# Minibinder variants against a Vibrionaceae MPN domain-containing protein

The target was an MPN domain-containing protein from Vibrionaceae.

Target sequence: MNAPLDQTTLTPVFSAEEQHLLQQAAAVLKSKLVLFEQPVMNAPSIAQAFCQTQLAACDVEIFGALFLDNQHRVRACEELFRGTLDQAAVYPREVVKRAIATSAAAVILFHNHPSGCAEPSQADRRITRRLHDALALVDVRLLDHFVVSFADVVSFAERGWL

Starting binder: SRADRDADEVVRLAMEIARRGGVPRAEVRRIVRRTPPEPSSAEQLRRLRDAVRDLAEHDLTRESLARAVVPMLRRHARFPRVRRRLLRMLR

The two are predicted to dock like this:
């Protein structure tokens, strides 16, 4: 009865003005993540808030990554892929290529579900496992994967899927 | 056995990646010798195989591949079936 309603309060569309405000807020959060040299492990809520604010109003699936150093400080935040509701293919080689280019020691993945339901799909779980294994091959830890909607964030790490 | 076939493929792909990255055989041998093996399961070996296949399907530059070789070989050398094959090949 309530899974979609629990995640959505019947606010399916943000106005153009509201979308601009959210974009400005996301830019501020992104600047704090990049310039704020604190380990993500010390303030995981900032990383989740950024991902949720950045993608909350987006009507296409976007898959991104936070690339972290040995102290888990953010070195880069990148959009990796855009897709349709049928889900864009996320290629492990592209994620690994960016991890190498940024000299990353760790990665946090994130993507949105425009539907409003943040529950990860079976395909989300399969690609996350593939990315975990590919990154581990080059000594890069996958710390988490956030699936976000405007109402919720689901963490793979909290689910024990990593 | 399946584990032997997986180990053979993993070794072939690892050496291909090292060659494409321009990493000398002597350095490959050194990295493998330095890495102690760990107990492993058939499932872990299959996951290694899948990950190496993903890495091998790439358009990475020679420089990027060279930087990936060290951590890749450390991961490979932890698998006893793979480590033995690499050391034998690299004699």
């Amino acid at each position: 009865m309530n899974a979609p309603l629990d995640q959505t309060t019947l606010t399916p569309v943000f106005s153009a003005e509201e979308q601009h405000l959210l974009q400005q807020a996301a830019a501020v959060l992104k600047s704090k993540l990049v310039l704020f040299e604190q380990p993500v492990m010390n303030a995981p809520s900032i990383a989740q808030a950024f991902c949720q604010t950045q993608l909350a109003a987006c009507d296409v699936e976007i898959f991104g990554a936070l690339f972290l150093d040995n102290q888990h400080r953010v070195r880069a935040c990148e959009e990796l892929f855009r897709g349709t509701l049928d889900q864009a293919a996320v290629y492990p080689r592209e994620v690994v290529k960016r991890a190498i280019a940024t000299s990353a020691a760790a990665v946090i993945l994130f993507h949105n579900h425009p539907s409003g339901c943040a529950e990860p799909s079976q395909a989300d779980r399969r690609i996350t496992r593939r990315l975990h294994d590919a990154l581990a091959l080059v000594d890069v830890r996958l710390l988490d994967h956030f699936v976000v909607s405007f109402a919720d964030v689901v963490s793979f790490a909290e689910r024990g899927w990593l | 056995s399946r584990a032997d076939r997986d180990a053979d493929e993993v070794v072939r792909l690892a050496m291909e990646i090292a060659r494409r990255g321009g990493v000398p055989r002597a350095e490959v041998r050194r990295i493998v010798r330095r890495t102690p093996p760990e107990p492993s399961s058939a499932e872990q070996l299959r996951r290694l195989r899948d990950a190496v296949r993903d890495l091998a399907e790439h358009d990475l530059t020679r420089e990027s591949l060279a930087r990936a070789v060290v951590p890749m070989l450390r991961r490979h050398a932890r698998f006893p079936r793979v480590r033995r094959r690499l050391l034998r090949m690299l004699r």

All structures and outcomes here were predicted by computer, and none was measured in an assay.

## Trial 1

The edit put isoleucine in place of Pro71, which sat in the binder's helix 4 against the target's Val138 and Asp139. The modelled interface deteriorated, and the starting design remained the incumbent. The variant could not be placed reliably on the target, so its contacts offered no explanation.

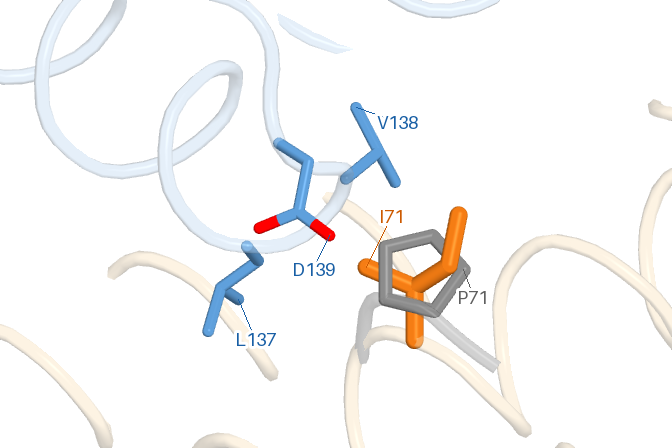
Isoleucine (orange) in place of Pro71 (gray), with target residues Leu137, Val138 and Asp139 in blue. Each close-up shows one of several predicted models, with close polar atoms joined by dashes; a bond that most other predictions lack is treated as absent in the text.

## Trial 2

Leucine went in place of Ser64, a helix 4 residue that only grazed the target's Ile100. The modelled interface improved greatly, and this variant became the incumbent. Leu64 packed against Ile100, suggesting that a longer, nonpolar side chain covered hydrophobic surface that the small, polar serine had left exposed.

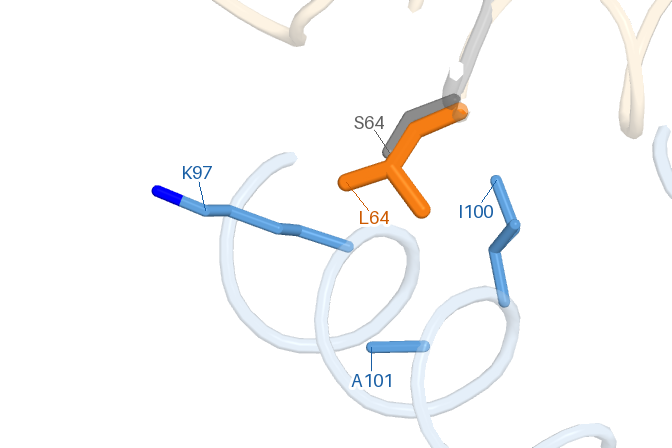
Leucine in place of Ser64, with target residues Lys97, Ile100 and Ala101.

## Trial 3

In the binder's helix 3, valine was tried in place of Asp54, which touched the target's Pro92 and formed a salt bridge with its Arg130. The edit was predicted to be deleterious and was dropped. Val54 reached Pro92, Arg93 and Ala134 on the target, but the added packing apparently did not repay the loss of the charge pair.

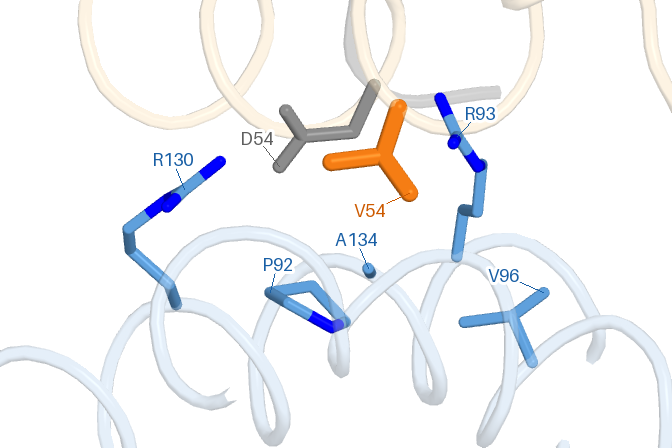
Valine in place of Asp54, with target residues Pro92, Arg93, Arg130 and Ala134.

## Trial 4

This trial put tyrosine in place of Arg47, a helix 3 residue that lay against the target's Arg129 and Asp133 and made a salt bridge with the latter. The modelled interface deteriorated sharply, so Arg47 stayed. No dependable binding arrangement emerged, plausibly because neutral tyrosine could not supply the charge that had paired with Asp133.

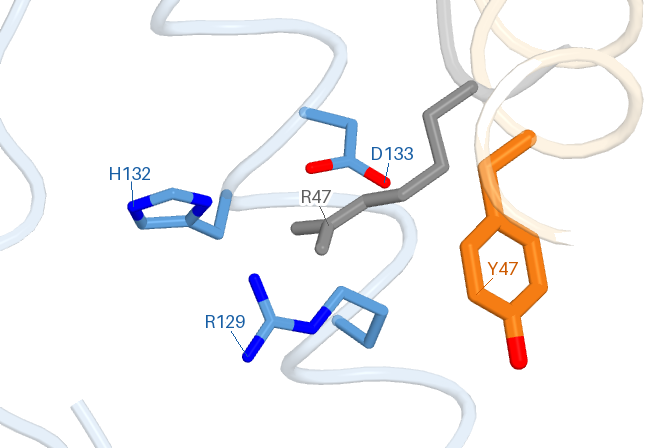
Tyrosine in place of Arg47, with target residues Arg129, His132 and Asp133.

## Trial 5

Tyrosine was tested in place of Arg75 in helix 4. The arginine rested on the target's Ala136 and Leu137 and hydrogen-bonded to the Ala136 backbone. Predicted to be neutral, the edit was not kept. Tyr75 covered the same two residues, so packing may have mattered more here than the hydrogen bond. Elsewhere, binder Leu64 gained contact with target Lys97, while binder Pro71 lost contact with target Asp139.

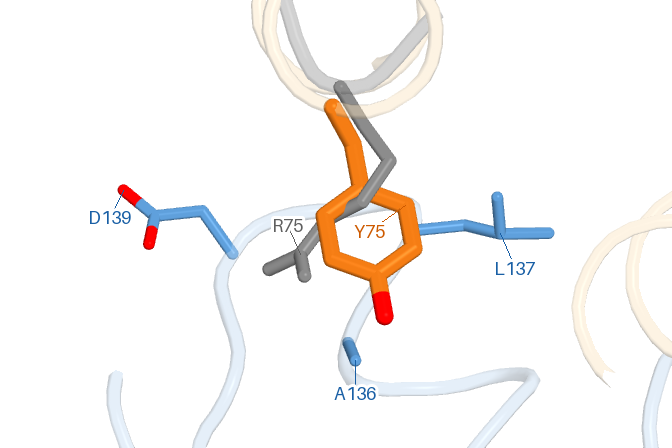
Tyrosine in place of Arg75, with target residues Ala136, Leu137 and Asp139.

## Trial 6

Phenylalanine went in place of Leu48, which brushed the target's Leu137 from helix 3. The modelled interface held steady, and the incumbent stood. Phe48 packed on Leu137, and binder Leu55 reached target Arg93 and Val96. Other shifts may have cancelled those gains: binder Arg47 came near the like charge of target Arg129, and binder Glu57 lost a salt bridge to target Arg93.

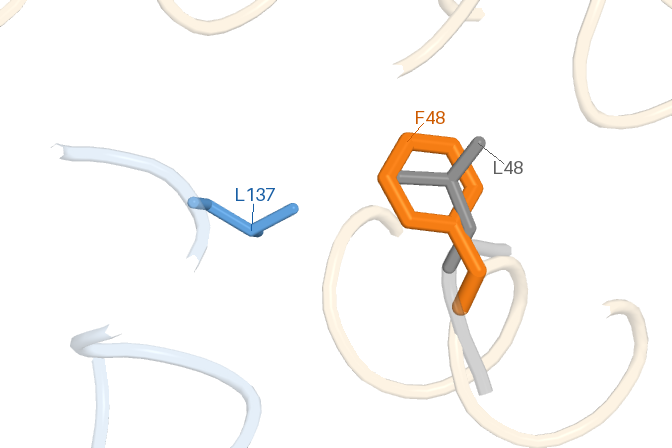
Phenylalanine in place of Leu48, with the target's Leu137.

## Trial 7

The edit was leucine in place of Arg67, a helix 4 residue that leaned on the target's Ile100 and hydrogen-bonded to that residue's backbone and to target Ser103. It was predicted to be strongly deleterious and was discarded. The variant's position on the target was uncertain. A leucine side chain cannot make either hydrogen bond, which probably contributed.

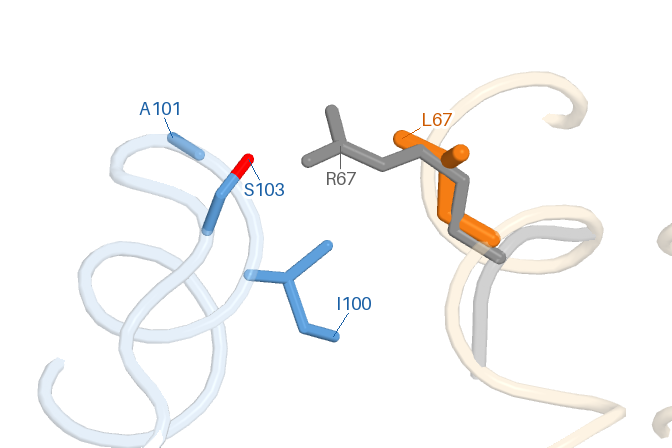
Leucine in place of Arg67, with target residues Ile100, Ala101 and Ser103.

## Trial 8

Glutamate was introduced in place of Ala51, where helix 3 met the target's Asp133 and Leu137. The modelled interface deteriorated severely, leaving the incumbent unchanged. No trustworthy complex was predicted. The longer side chain probably lacked room, and its negative charge may also have been repelled by Asp133.

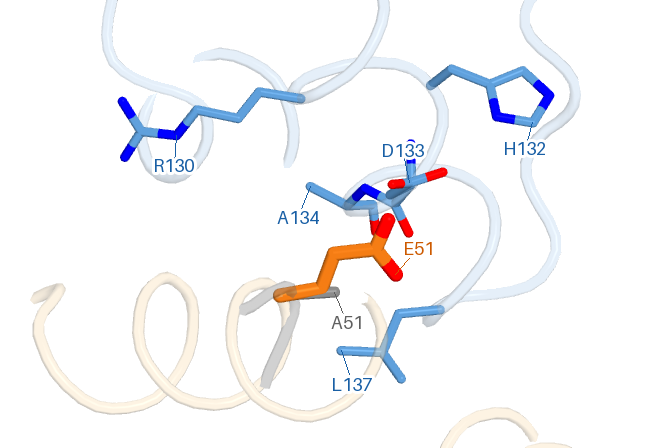
Glutamate in place of Ala51, laid onto the incumbent's pose, with target residues Arg130, Asp133, Ala134 and Leu137.

## Trial 9

This trial put tryptophan in place of Val52, a helix 3 residue in contact with the target's Leu137. The edit was predicted to be highly deleterious, and valine was retained. The variant had no reliable placement, perhaps because the bulky indole ring kept the binder from settling around Leu137.

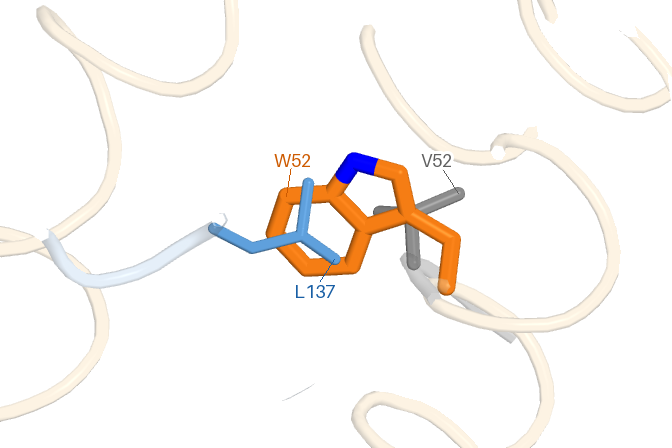
Tryptophan in place of Val52, with the target's Leu137.

## Trial 10

Lysine was tried in place of Ala51, the helix 3 residue lying against the target's Asp133 and Leu137. The modelled interface deteriorated steeply, and alanine stayed. As with glutamate, the binding geometry was left uncertain. Lysine could in principle have paired with Asp133, so the similar results for opposite charges pointed to size as the likelier constraint.

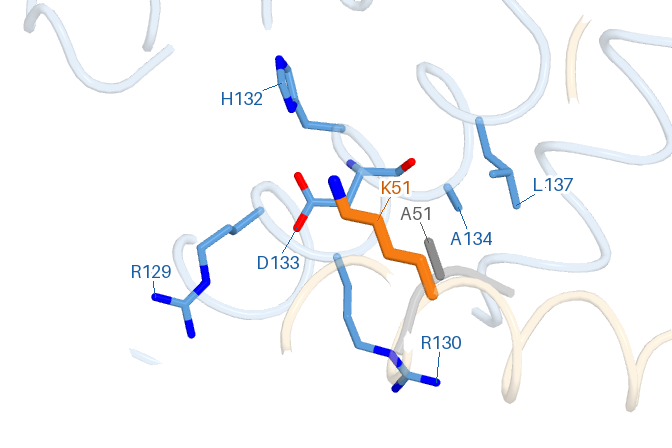
Lysine in place of Ala51, laid onto the incumbent's pose, with target residues Arg129, Arg130, Asp133 and Leu137.

## Trial 11

Alanine went in place of His58, in the binder's loop between helices 3 and 4. The histidine touched the target's Arg93 and hydrogen-bonded to its backbone. The edit was predicted to be strongly beneficial and joined Leu64 in the new incumbent.

Ala58 kept the contact with Arg93 but not the hydrogen bond. Binder Leu55 now reached target Val138, binder Glu57 packed against target Arg93, and binder Asp59 gained a backbone hydrogen bond with target Lys97. Removing the ring seemed to let this stretch sit more snugly on the target.

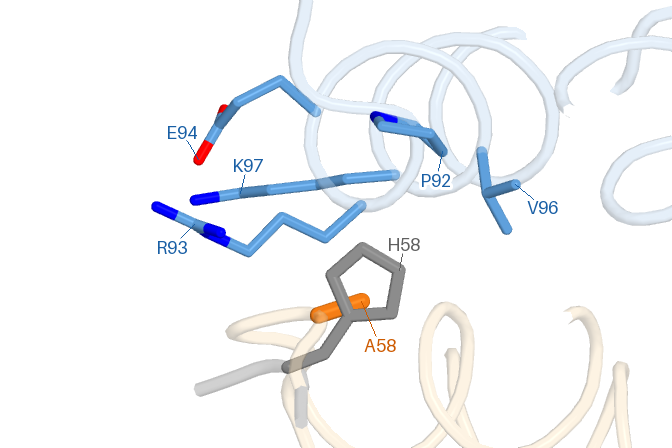
Alanine in place of His58, with target residues Pro92, Arg93, Glu94, Val96 and Lys97.

## Trial 12

In helix 4, asparagine was put in place of Arg74, which made only glancing contact with the target's Asp139. The modelled interface was essentially unchanged, and the edit was not carried forward. Asn74 had no consistent partner on the target, suggesting that this position contributed little despite the nearby negative charge.

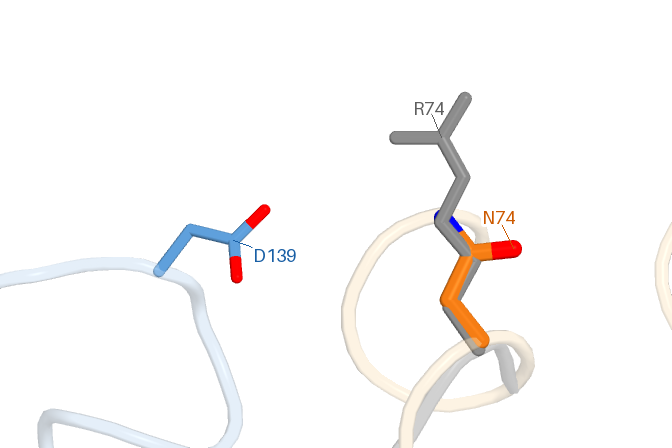
Asparagine in place of Arg74, with the target's Asp139.

## Trial 13

The edit put tyrosine in place of Ala58, the binder loop residue resting on the target's Arg93. The modelled interface deteriorated, so alanine was kept. Tyr58 touched target Pro92, Arg93 and Val96, but the binder's Asp54, Leu55 and Glu57 lost their packing on target Pro92, Val138 and Arg93, respectively. Like histidine, tyrosine may have made its own contacts at its neighbours' expense.

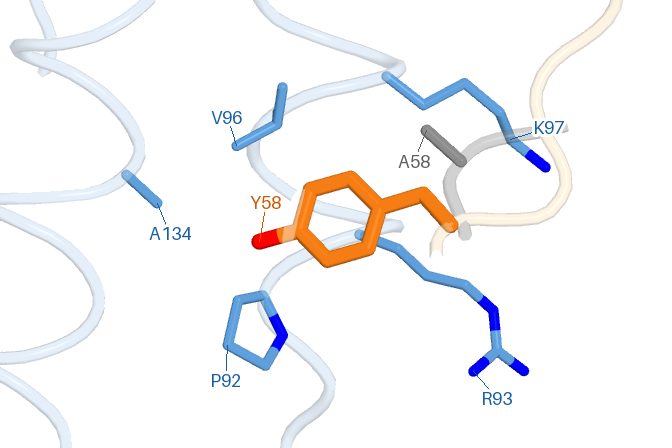
Tyrosine in place of Ala58, with target residues Pro92, Arg93, Val96 and Lys97.

## Trial 14

Lysine went in place of Ala68, a helix 4 residue that scarcely reached the target's Ile100 and Val138. This was predicted to be neutral, and the incumbent stood. Lys68 packed on both and hydrogen-bonded to the Val138 backbone, while binder His76 met target Leu137. Losses elsewhere probably offset this: the binder's Asp59 and Arg67 gave up hydrogen bonds to target Lys97 and Ser103, and its Leu64 lost contact with target Ala101.

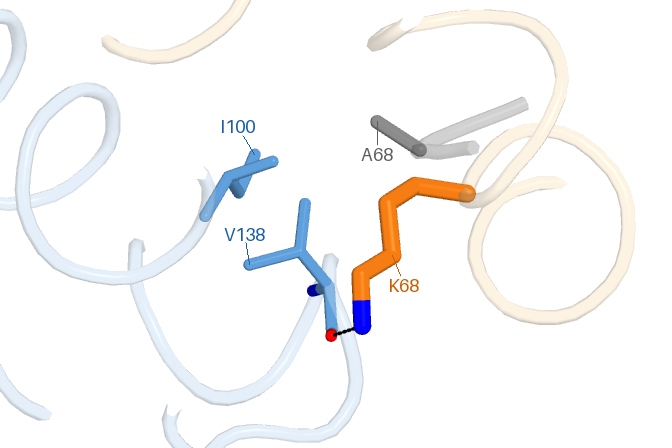
Lysine in place of Ala68, with target residues Ile100 and Val138.

## Trial 15

Phenylalanine was tested in place of Arg47, which extended from helix 3 to touch the target's Arg129 and form a salt bridge with its Asp133. The modelled interface deteriorated greatly, and the edit was rejected. Phe47 still touched Asp133, but the salt bridge and the Arg129 contact were gone. Together with the tyrosine result, this suggested that an aromatic ring could not substitute for arginine's charge and reach.

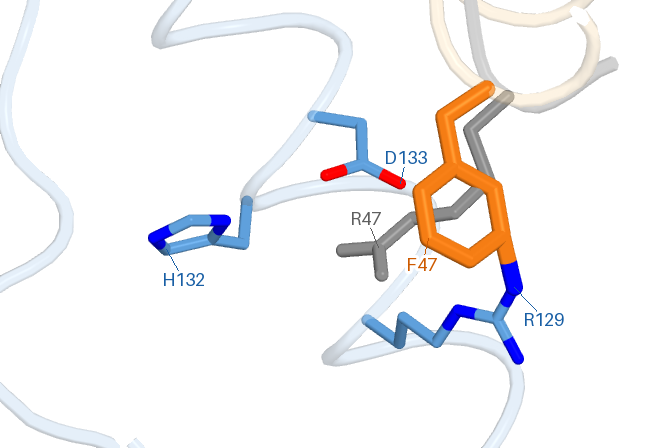
Phenylalanine in place of Arg47, with target residues Arg129, His132 and Asp133.

## The best design and what the target wants

The best design carried leucine in place of Ser64 and alanine in place of His58. Its interface was modelled with confidence and was greatly improved over the start.

Final binder: SRADRDADEVVRLAMEIARRGGVPRAEVRRIVRRTPPEPSSAEQLRRLRDAVRDLAEADLTRELLARAVVPMLRRHARFPRVRRRLLRMLR

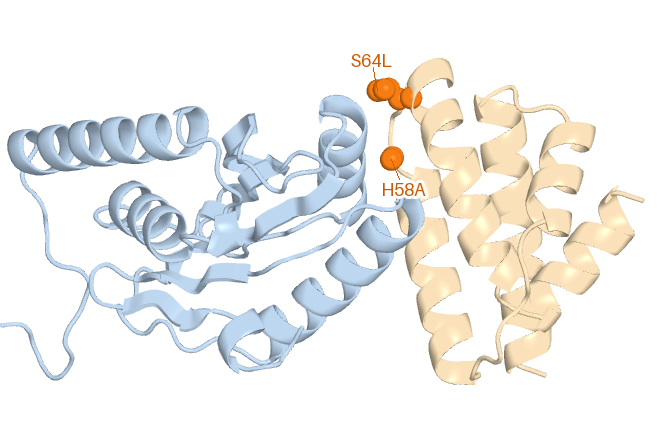
The final complex, with the target pale blue, the binder pale orange, and binder Leu64 and Ala58 as orange spheres.

The predictions favored nonpolar cover for two patches on the target. The binder's Ala51, Val52, Leu55, Pro71 and Met72 gathered around target Leu137 and Val138, with Met72 adding a backbone hydrogen bond. Leucine at binder position 64 covered target Ile100 and Ala101.

Around these patches, they favored keeping the polar anchors: binder Arg47 paired with target Asp133, binder Asp54 paired with target Arg130, and binder Arg67 hydrogen-bonded to target Ser103 and the Ile100 backbone. Small alanine fared best of the residues tried at binder positions 51 and 58. Positions 48, 68, 74 and 75 each tolerated the one alternative tested, without gain.

The predictions argued against larger side chains at binder positions 51, 52 and 58, isoleucine at 71, and trading the polar anchors for hydrophobic or aromatic residues. Extra contacts at one position brought no predicted benefit when other contacts were lost in exchange.